The target is a putative quinol monooxygenase from Azovibrio restrictus, possibly a single domain of it: MMLLWVELQARPGAGDQLADLLAGLAQQAGSEPGVLFYAVHRQQADQNALVLYELYRDRAAWETHMALPAVQAVLQQFDALLMQPPRLVFCDPLAWSGPGPLPFSR

The starting design is an 83-residue minibinder: SEEEIEERAIEALSRRIAKKKGVSLERAREVIRKGKKLYDSGDYKAMFELVEKEFGPEEAAAATAYFPLMKYFNPRTALELLQ

Predicted structure:
């Protein structure tokens, strides 16, 4: 399993536009068997600051997601919508809890 | 520099392809550098078709995953993943 934490800072006035595009990617991710969880968040203190939490079955699943035309179309808008390149952090999950079953446990 | 890190990431991707497909490293470098130029200029279909024709659809998908890290994110992230 592979977790991605992504931080994106929209240009002034572009926060809703960016959020709509990323919500579309979250919807697309629902049809990908290799995407275990995909969530888009807006920071409460900054309407233009977004955070993504993406969990993939493995690196090949992330490579497959990145190759999708819908994903590439969103990336092509980053120069116009973002203040700077996104911050991307790859993580190993260590511990978690929740009311429902997790997509993985081993 | 970022240019040096990007060149190292391109080299790492080329080595991965050469090993996986059993092709010469020089051929992999040639194709991947051409693909990167196409990607950077916005010619994504031509990039995908070039890599797919030479190395198959799995390697075209890999190029499509790692080139955006170099262009829109941080090329060091691409290098770290490919090493």
């Amino acid at each position: 399993m592979m977790l991605l934490w992504v931080e994106l800072q929209a240009r002034p006035g572009a926060g809703d536009q960016l959020a709509d595009l990323l919500a579309g990617l979250a919807q697309q991710a629902g049809s990908e068997p290799g995407v275990l969880f995909y969530a888009v968040h807006r920071q409460q203190a900054d309407q233009n600051a977004l955070v993504l939490y993406e969990l993939y079955r493995d690196r090949a699943a992330w490579e497959t997601h990145m190759a999708l035309p819908a994903v590439q179309a969103v990336l092509q808008q980053f120069d116009a919508l973002l203040m700077q390149p996104p911050r991307l952090v790859f993580c190993d999950p260590l511990a978690w809890s929740g009311p429902g079953p997790l997509p993985f446990s081993r | 520099s970022e240019e040096e890190i990007e060149e190292r990431a391109i080299e790492a991707l080329s080595r991965r392809i050469a090993k996986k497909k059993g092709v010469s490293l020089e051929r992999a470098r040639e194709v991947i550098r051409k693909g990167k130029k196409l990607y950077d200029s916005g010619d994504y279909k031509a990039m995908f078709e070039l890599v797919e024709k030479e190395f198959g659809p799995e390697e075209a998908a890999a190029a499509t995953a790692y080139f955006p890290l170099m262009k829109y994110f941080n090329p060091r992230t691409a290098l770290e993943l490919l090493q």

The site combines helical target residues between R59 and D79, strand residues V6, L88 and F90, and loop residues P85 and P86. It offers hydrophobic side chains such as W62, M66, L75 and F78 alongside polar ones such as R59, E63, Q72 and Q76. The binder meets it mainly with helix 4.

All structures and changes in binding described here are predictions, not measurements. Each mutant is compared with the parent sequence, the best design up to that point.

Q: Binder Y39, in helix 2, hydrogen-bonds to target Q72. What does Y39F do?

A: It is predicted to impair binding greatly. F39 only grazes Q72, and binder P68 loses contact with target M66. Phenylalanine keeps the ring but lacks the hydroxyl, so the missing hydrogen bond is the likely cause.

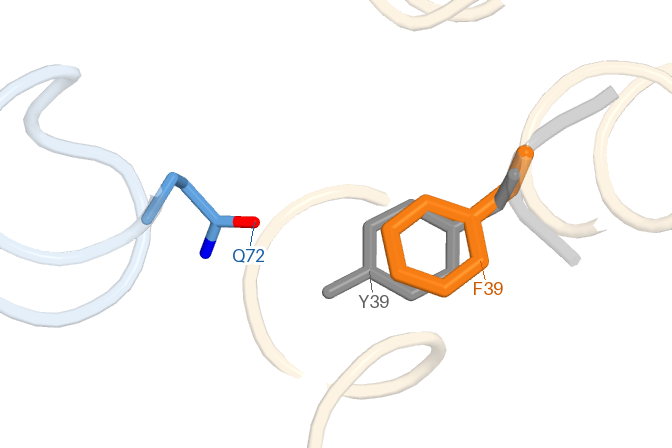
Y39F beside target Q72, with the old side chain in gray, the new one in orange and the target in blue. These views use one predicted model apiece and draw its polar contacts as dashes; only those that persist from model to model count as bonds in the text.

Q: Binder Y72, in helix 4, rests against target L75, Q76 and F78. How does Y72V fare?

A: Predicted binding is much weaker. V72 gives up those contacts and merely brushes target P85, while binder P68 leaves target M66. Valine is probably too short to cover the surface that the ring spans.

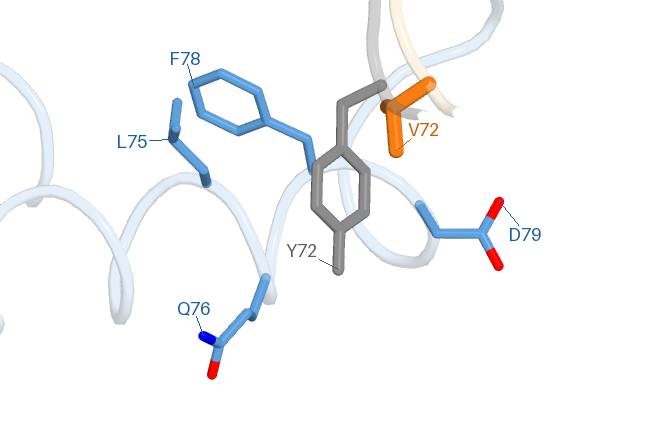
Y72V with target L75, Q76, F78 and D79.

Q: Binder L69, also in helix 4, lies against target W62. What follows from L69K?

A: The substitution is predicted to impair binding severely. The mutant cannot be placed reliably on the target, so its contacts are unknown. A plausible reason is that lysine brings a charge, costly to bury, to a hydrophobic spot.

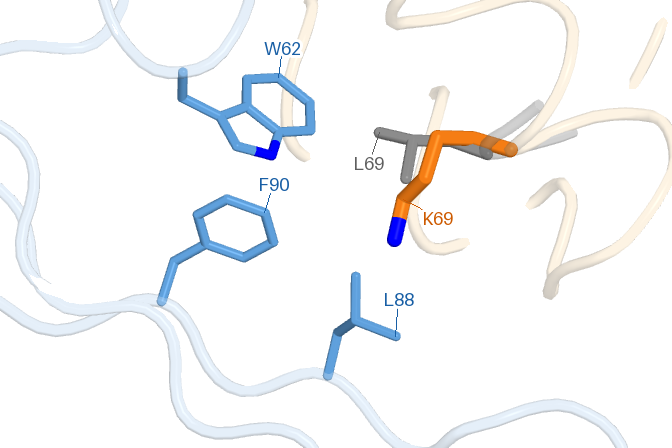
L69K with target W62, L88 and F90.

Q: Binder A61, in helix 4, makes only glancing contact with target E63 and A67. What is the effect of A61N?

A: It is predicted to improve binding. N61 fits against target E63, T64 and A67 and hydrogen-bonds to that threonine, while binder Y44 gains contact with target Q72. The amide seems to supply reach and a polar partner that alanine cannot. The A61N mutant becomes the parent sequence.

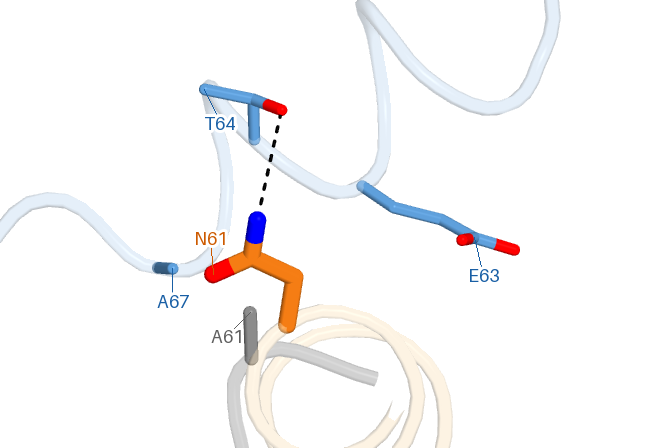
A61N with target E63, T64 and A67.

Q: In this parent sequence, binder Y39 both leans on target Q72 and hydrogen-bonds to it. What does Y39F do here?

A: Again, a large loss of binding is predicted. F39 hardly reaches Q72, binder Y44 loses that residue too, and binder P68 parts from target M66. The hydroxyl appears to matter with either residue at position 61, perhaps because it also steadies neighbouring contacts.

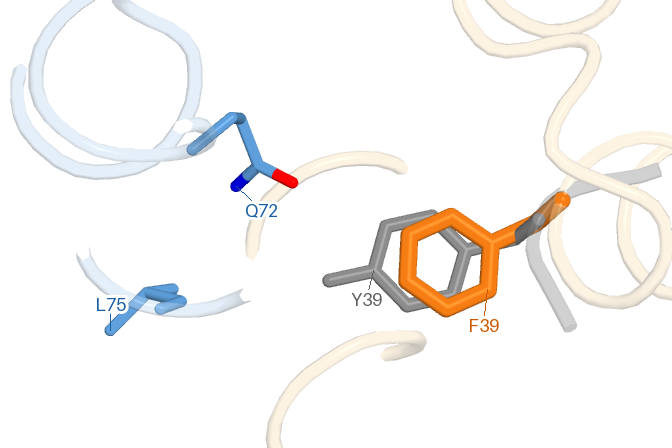
Y39F with target Q72 and L75.

Q: The ring of binder Y72 covers target L75, Q76 and F78. What happens with Y72L?

A: This mutant is predicted to bind far less well. L72 retains only L75. Binder Y39 and Y44 no longer nestle against target Q72, and binder P68 loses target M66. Leucine is longer than valine, but apparently still no substitute for a broad, flat ring.

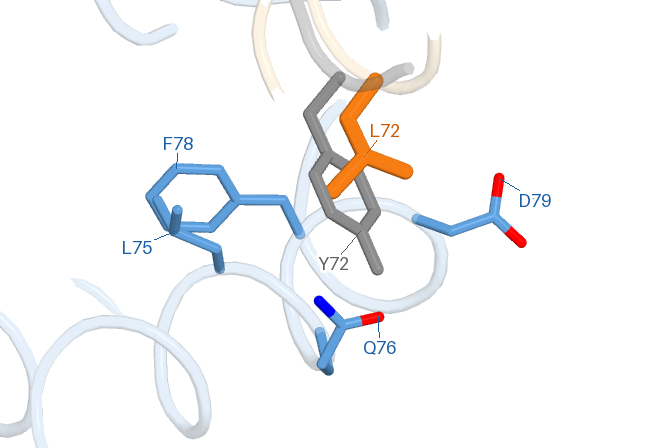
Y72L with target L75, Q76, F78 and D79.

Q: Y72H puts a smaller, more polar ring in place of the binder tyrosine that meets target L75, Q76 and F78. What is the result?

A: It is predicted to impair binding. H72 only skims target D79 and P85, and binder Y39 and Y44 lose their packing against target Q72. Histidine probably covers too little of the hydrophobic surface. The contacts do not clearly explain why it costs less than valine or leucine.

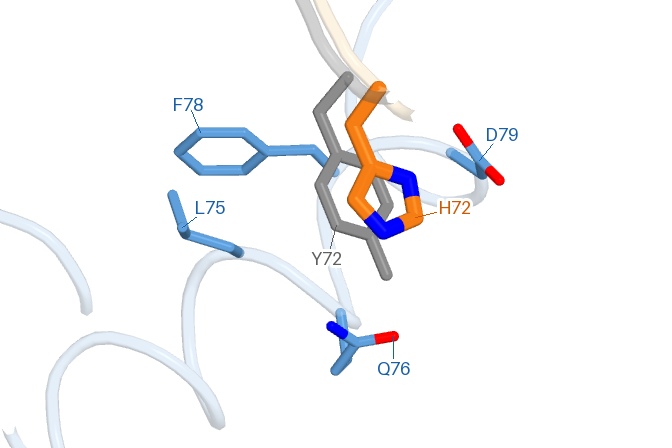
Y72H with target L75, Q76, F78 and D79.

Q: Binder E58, in helix 4, has marginal contact with target E63. How does E58D compare?

A: Predicted binding is essentially unchanged, and the parent sequence is kept. D58 is just as marginal to E63. Shortening a peripheral side chain while keeping its charge probably alters little that the target encounters.

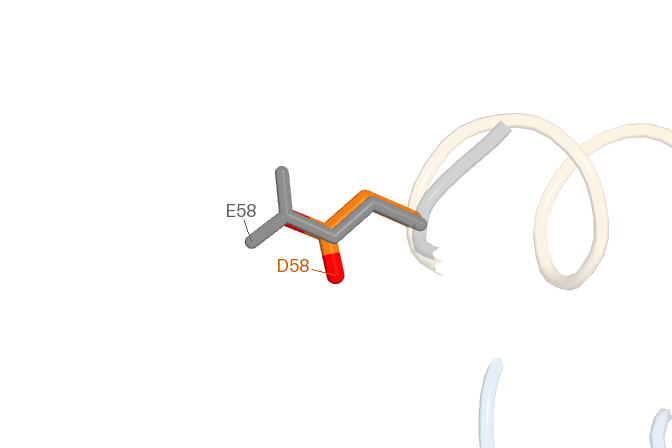
E58D, with no target residue near enough to be drawn.

Q: Binder N61 contacts target E63, T64 and A67, with a hydrogen bond to T64. What does N61L do?

A: Binding is predicted to weaken. L61 keeps only A67, and binder Y39 and Y44 stop pressing against target Q72. Leucine is close to asparagine in size but cannot hydrogen-bond through its side chain, which suggests that polarity counts here.

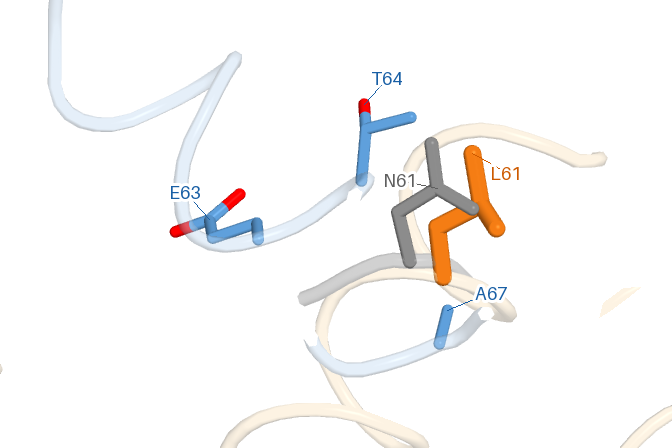
N61L with target E63, T64 and A67.

Q: N61Y replaces the same binder amide, next to target E63, T64 and A67, with a phenol ring. How does it fare?

A: It is predicted to impair binding greatly. Y61 contacts A67 alone, and binder Y44 loses target Q72. Tyrosine can hydrogen-bond, but its hydroxyl probably lies too far out to reach target T64, and its bulk may fit poorly.

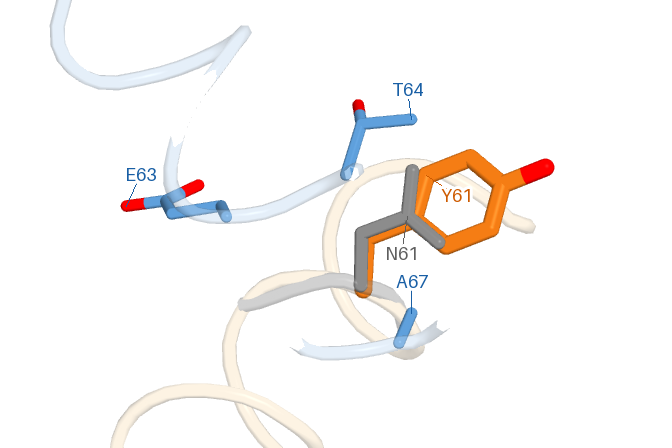
N61Y with target E63, T64 and A67.

Q: Binder Y39 engages target Q72 through packing and a hydrogen bond. What follows from Y39I?

A: The prediction is for weaker binding. I39 has no lasting contact with the target. Binder P68 shifts from target M66 and L75 to Q72, and binder Y66 loses its hydrogen bond to target R59. Like phenylalanine, isoleucine lacks the hydroxyl, which likely accounts for the loss. Why its penalty is smaller is not evident from the contacts.

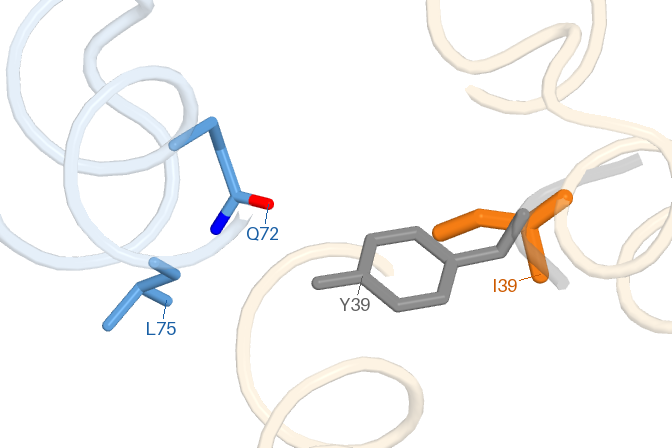
Y39I with target Q72 and L75.

Q: Binder F73, in helix 4, sits among target L75, F78, P86 and L88. What is the effect of F73R?

A: A steep drop in binding is predicted. R73 only brushes target P85, and binder Y39 and Y44 lose their packing against target Q72. Binder R16 is no longer near the like-charged target R59, but any relief is evidently outweighed. A charged side chain seems ill suited to this nonpolar patch.

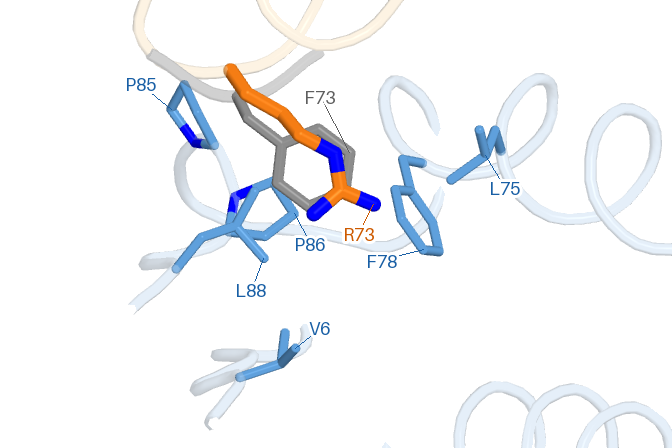
F73R with target V6, L75, F78, P85, P86 and L88.

Q: F73Q gives the binder a neutral amide where phenylalanine meets target L75, F78, P86 and L88. What happens?

A: This too is predicted to impair binding severely. Q73 holds P86 and L88 but not L75 or F78. Binder Y72 also loses L75, and packing of binder Y39 and Y44 against target Q72 disappears. Even uncharged, a polar group seems to serve this patch poorly.

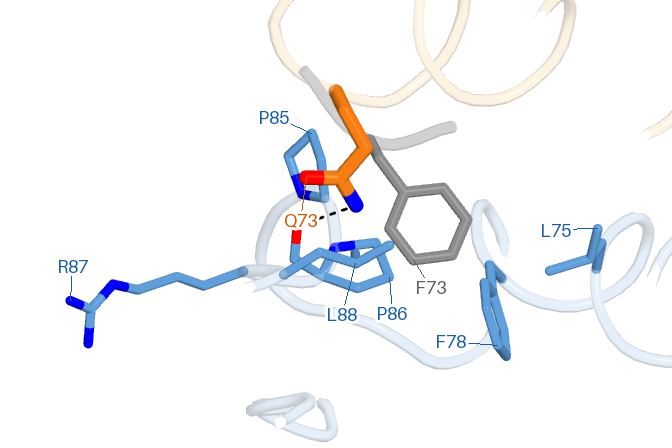
F73Q with target L75, F78, P85, P86, R87 and L88.

Q: F73H sets an imidazole in place of the binder ring that touches target L75, F78, P86 and L88. How does it compare?

A: Predicted binding falls sharply. H73 reaches only P86 and L88, while binder Y72 loses target L75 and binder Y44 loses target Q72. Aromatic character alone appears insufficient when the ring is smaller and more polar.

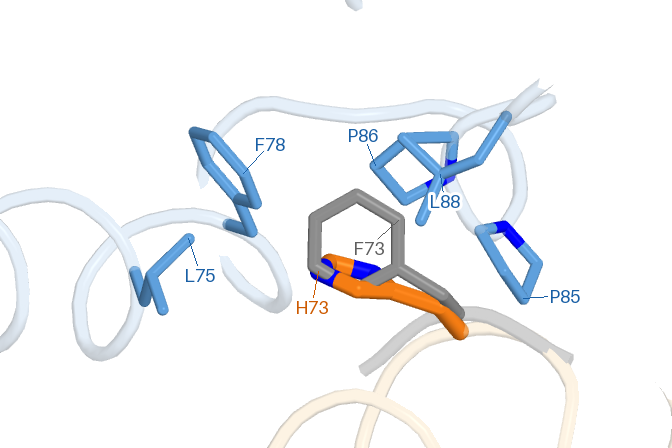
F73H with target L75, F78, P85, P86 and L88.

Q: F73Y adds a hydroxyl to that binder ring, amid target L75, F78, P86 and L88. What is the result?

A: It is predicted to impair binding, though less than the other substitutions at this position. Y73 keeps the same partners, so the contacts do not explain the loss. The hydroxyl may be awkward to bury among nonpolar residues.

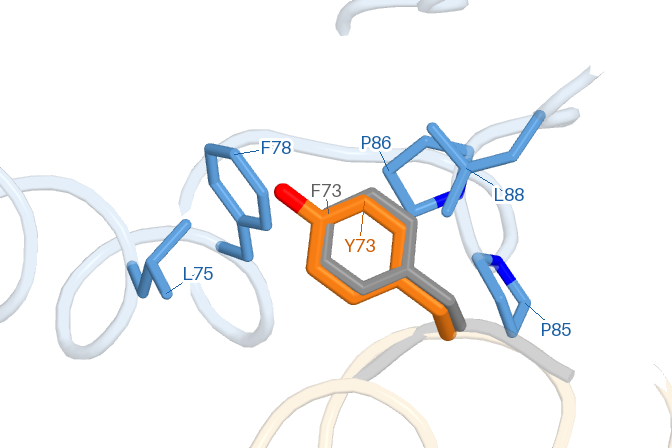
F73Y with target L75, F78, P85, P86 and L88.

Q: Binder Y44, in helix 3, lies against target Q72 and Q76 and hydrogen-bonds to Q76. What does Y44W do?

A: The substitution is predicted to improve binding. W44 rests on target P69 and Q72, and the backbone of binder G42, in a loop, now hydrogen-bonds to target Q76. The broader indole probably benefits from the proline's nonpolar surface, while Q76 still has a polar partner. This mutant, A61N/Y44W, becomes the parent sequence.

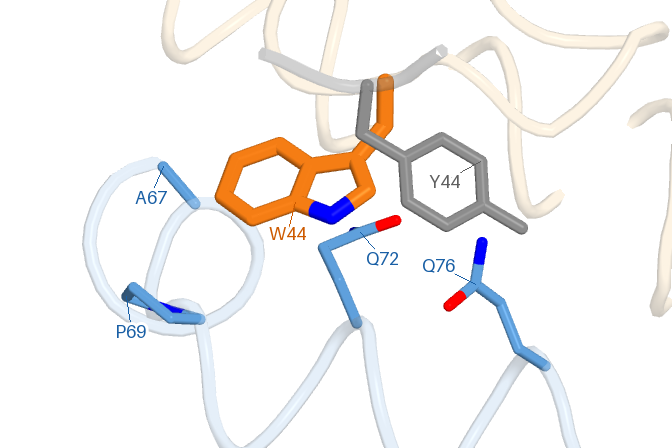
Y44W with target A67, P69, Q72 and Q76.

Q: Binder K19, in helix 1, makes no persistent contact with the target. What follows from K19E?

A: No appreciable change in binding is predicted, and the parent sequence stays. E19 also remains clear of the target, which probably explains why reversing the charge matters so little.

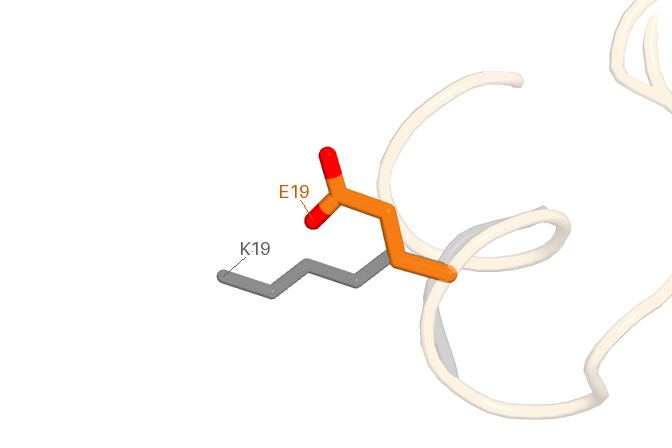
K19E, with no target residue near enough to be drawn.

The best design overall is A61N/Y44W, which has a confidently modelled interface and is predicted to bind far better than the starting design: SEEEIEERAIEALSRRIAKKKGVSLERAREVIRKGKKLYDSGDWKAMFELVEKEFGPEEANAATAYFPLMKYFNPRTALELLQ

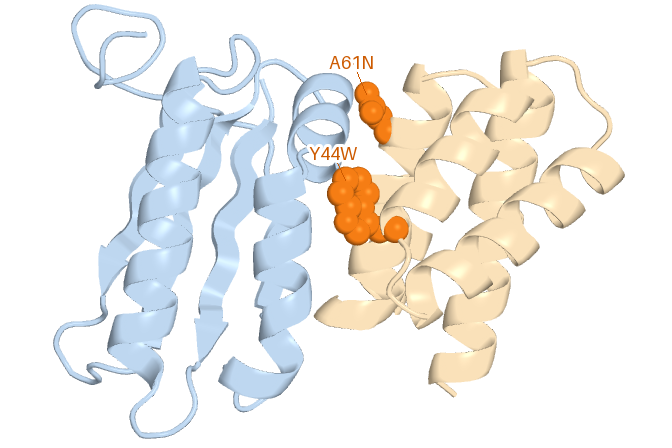
The final complex, with the target in pale blue, the binder in pale orange and the side chains changed from the start as orange spheres.

For this target, the predictions favor hydrophobic coverage from binder helix 4, flanked by well-placed hydrogen bonds. Binder F73 suits the patch formed by target L75, F78, P86 and L88, with binder Y72 as a broad ring over L75 and F78 and binder L69 against target W62. Around these, they favor binder N61 as a compact polar partner for target T64, binder Y39 with its hydroxyl on target Q72, and binder W44 across target P69 and Q72.

The modelled interface also includes a salt bridge from binder R16 to target E63 and hydrogen bonds from binder Y66 to target R59 and E63, though neither position is varied here. Binder positions 19 and 58 tolerate the one substitution tried at each.

The predictions argue against lysine at binder position 69, polar or charged groups at 73, smaller side chains at 72, hydrophobic or bulky replacements for the asparagine at 61, and removal of the hydroxyl at 39.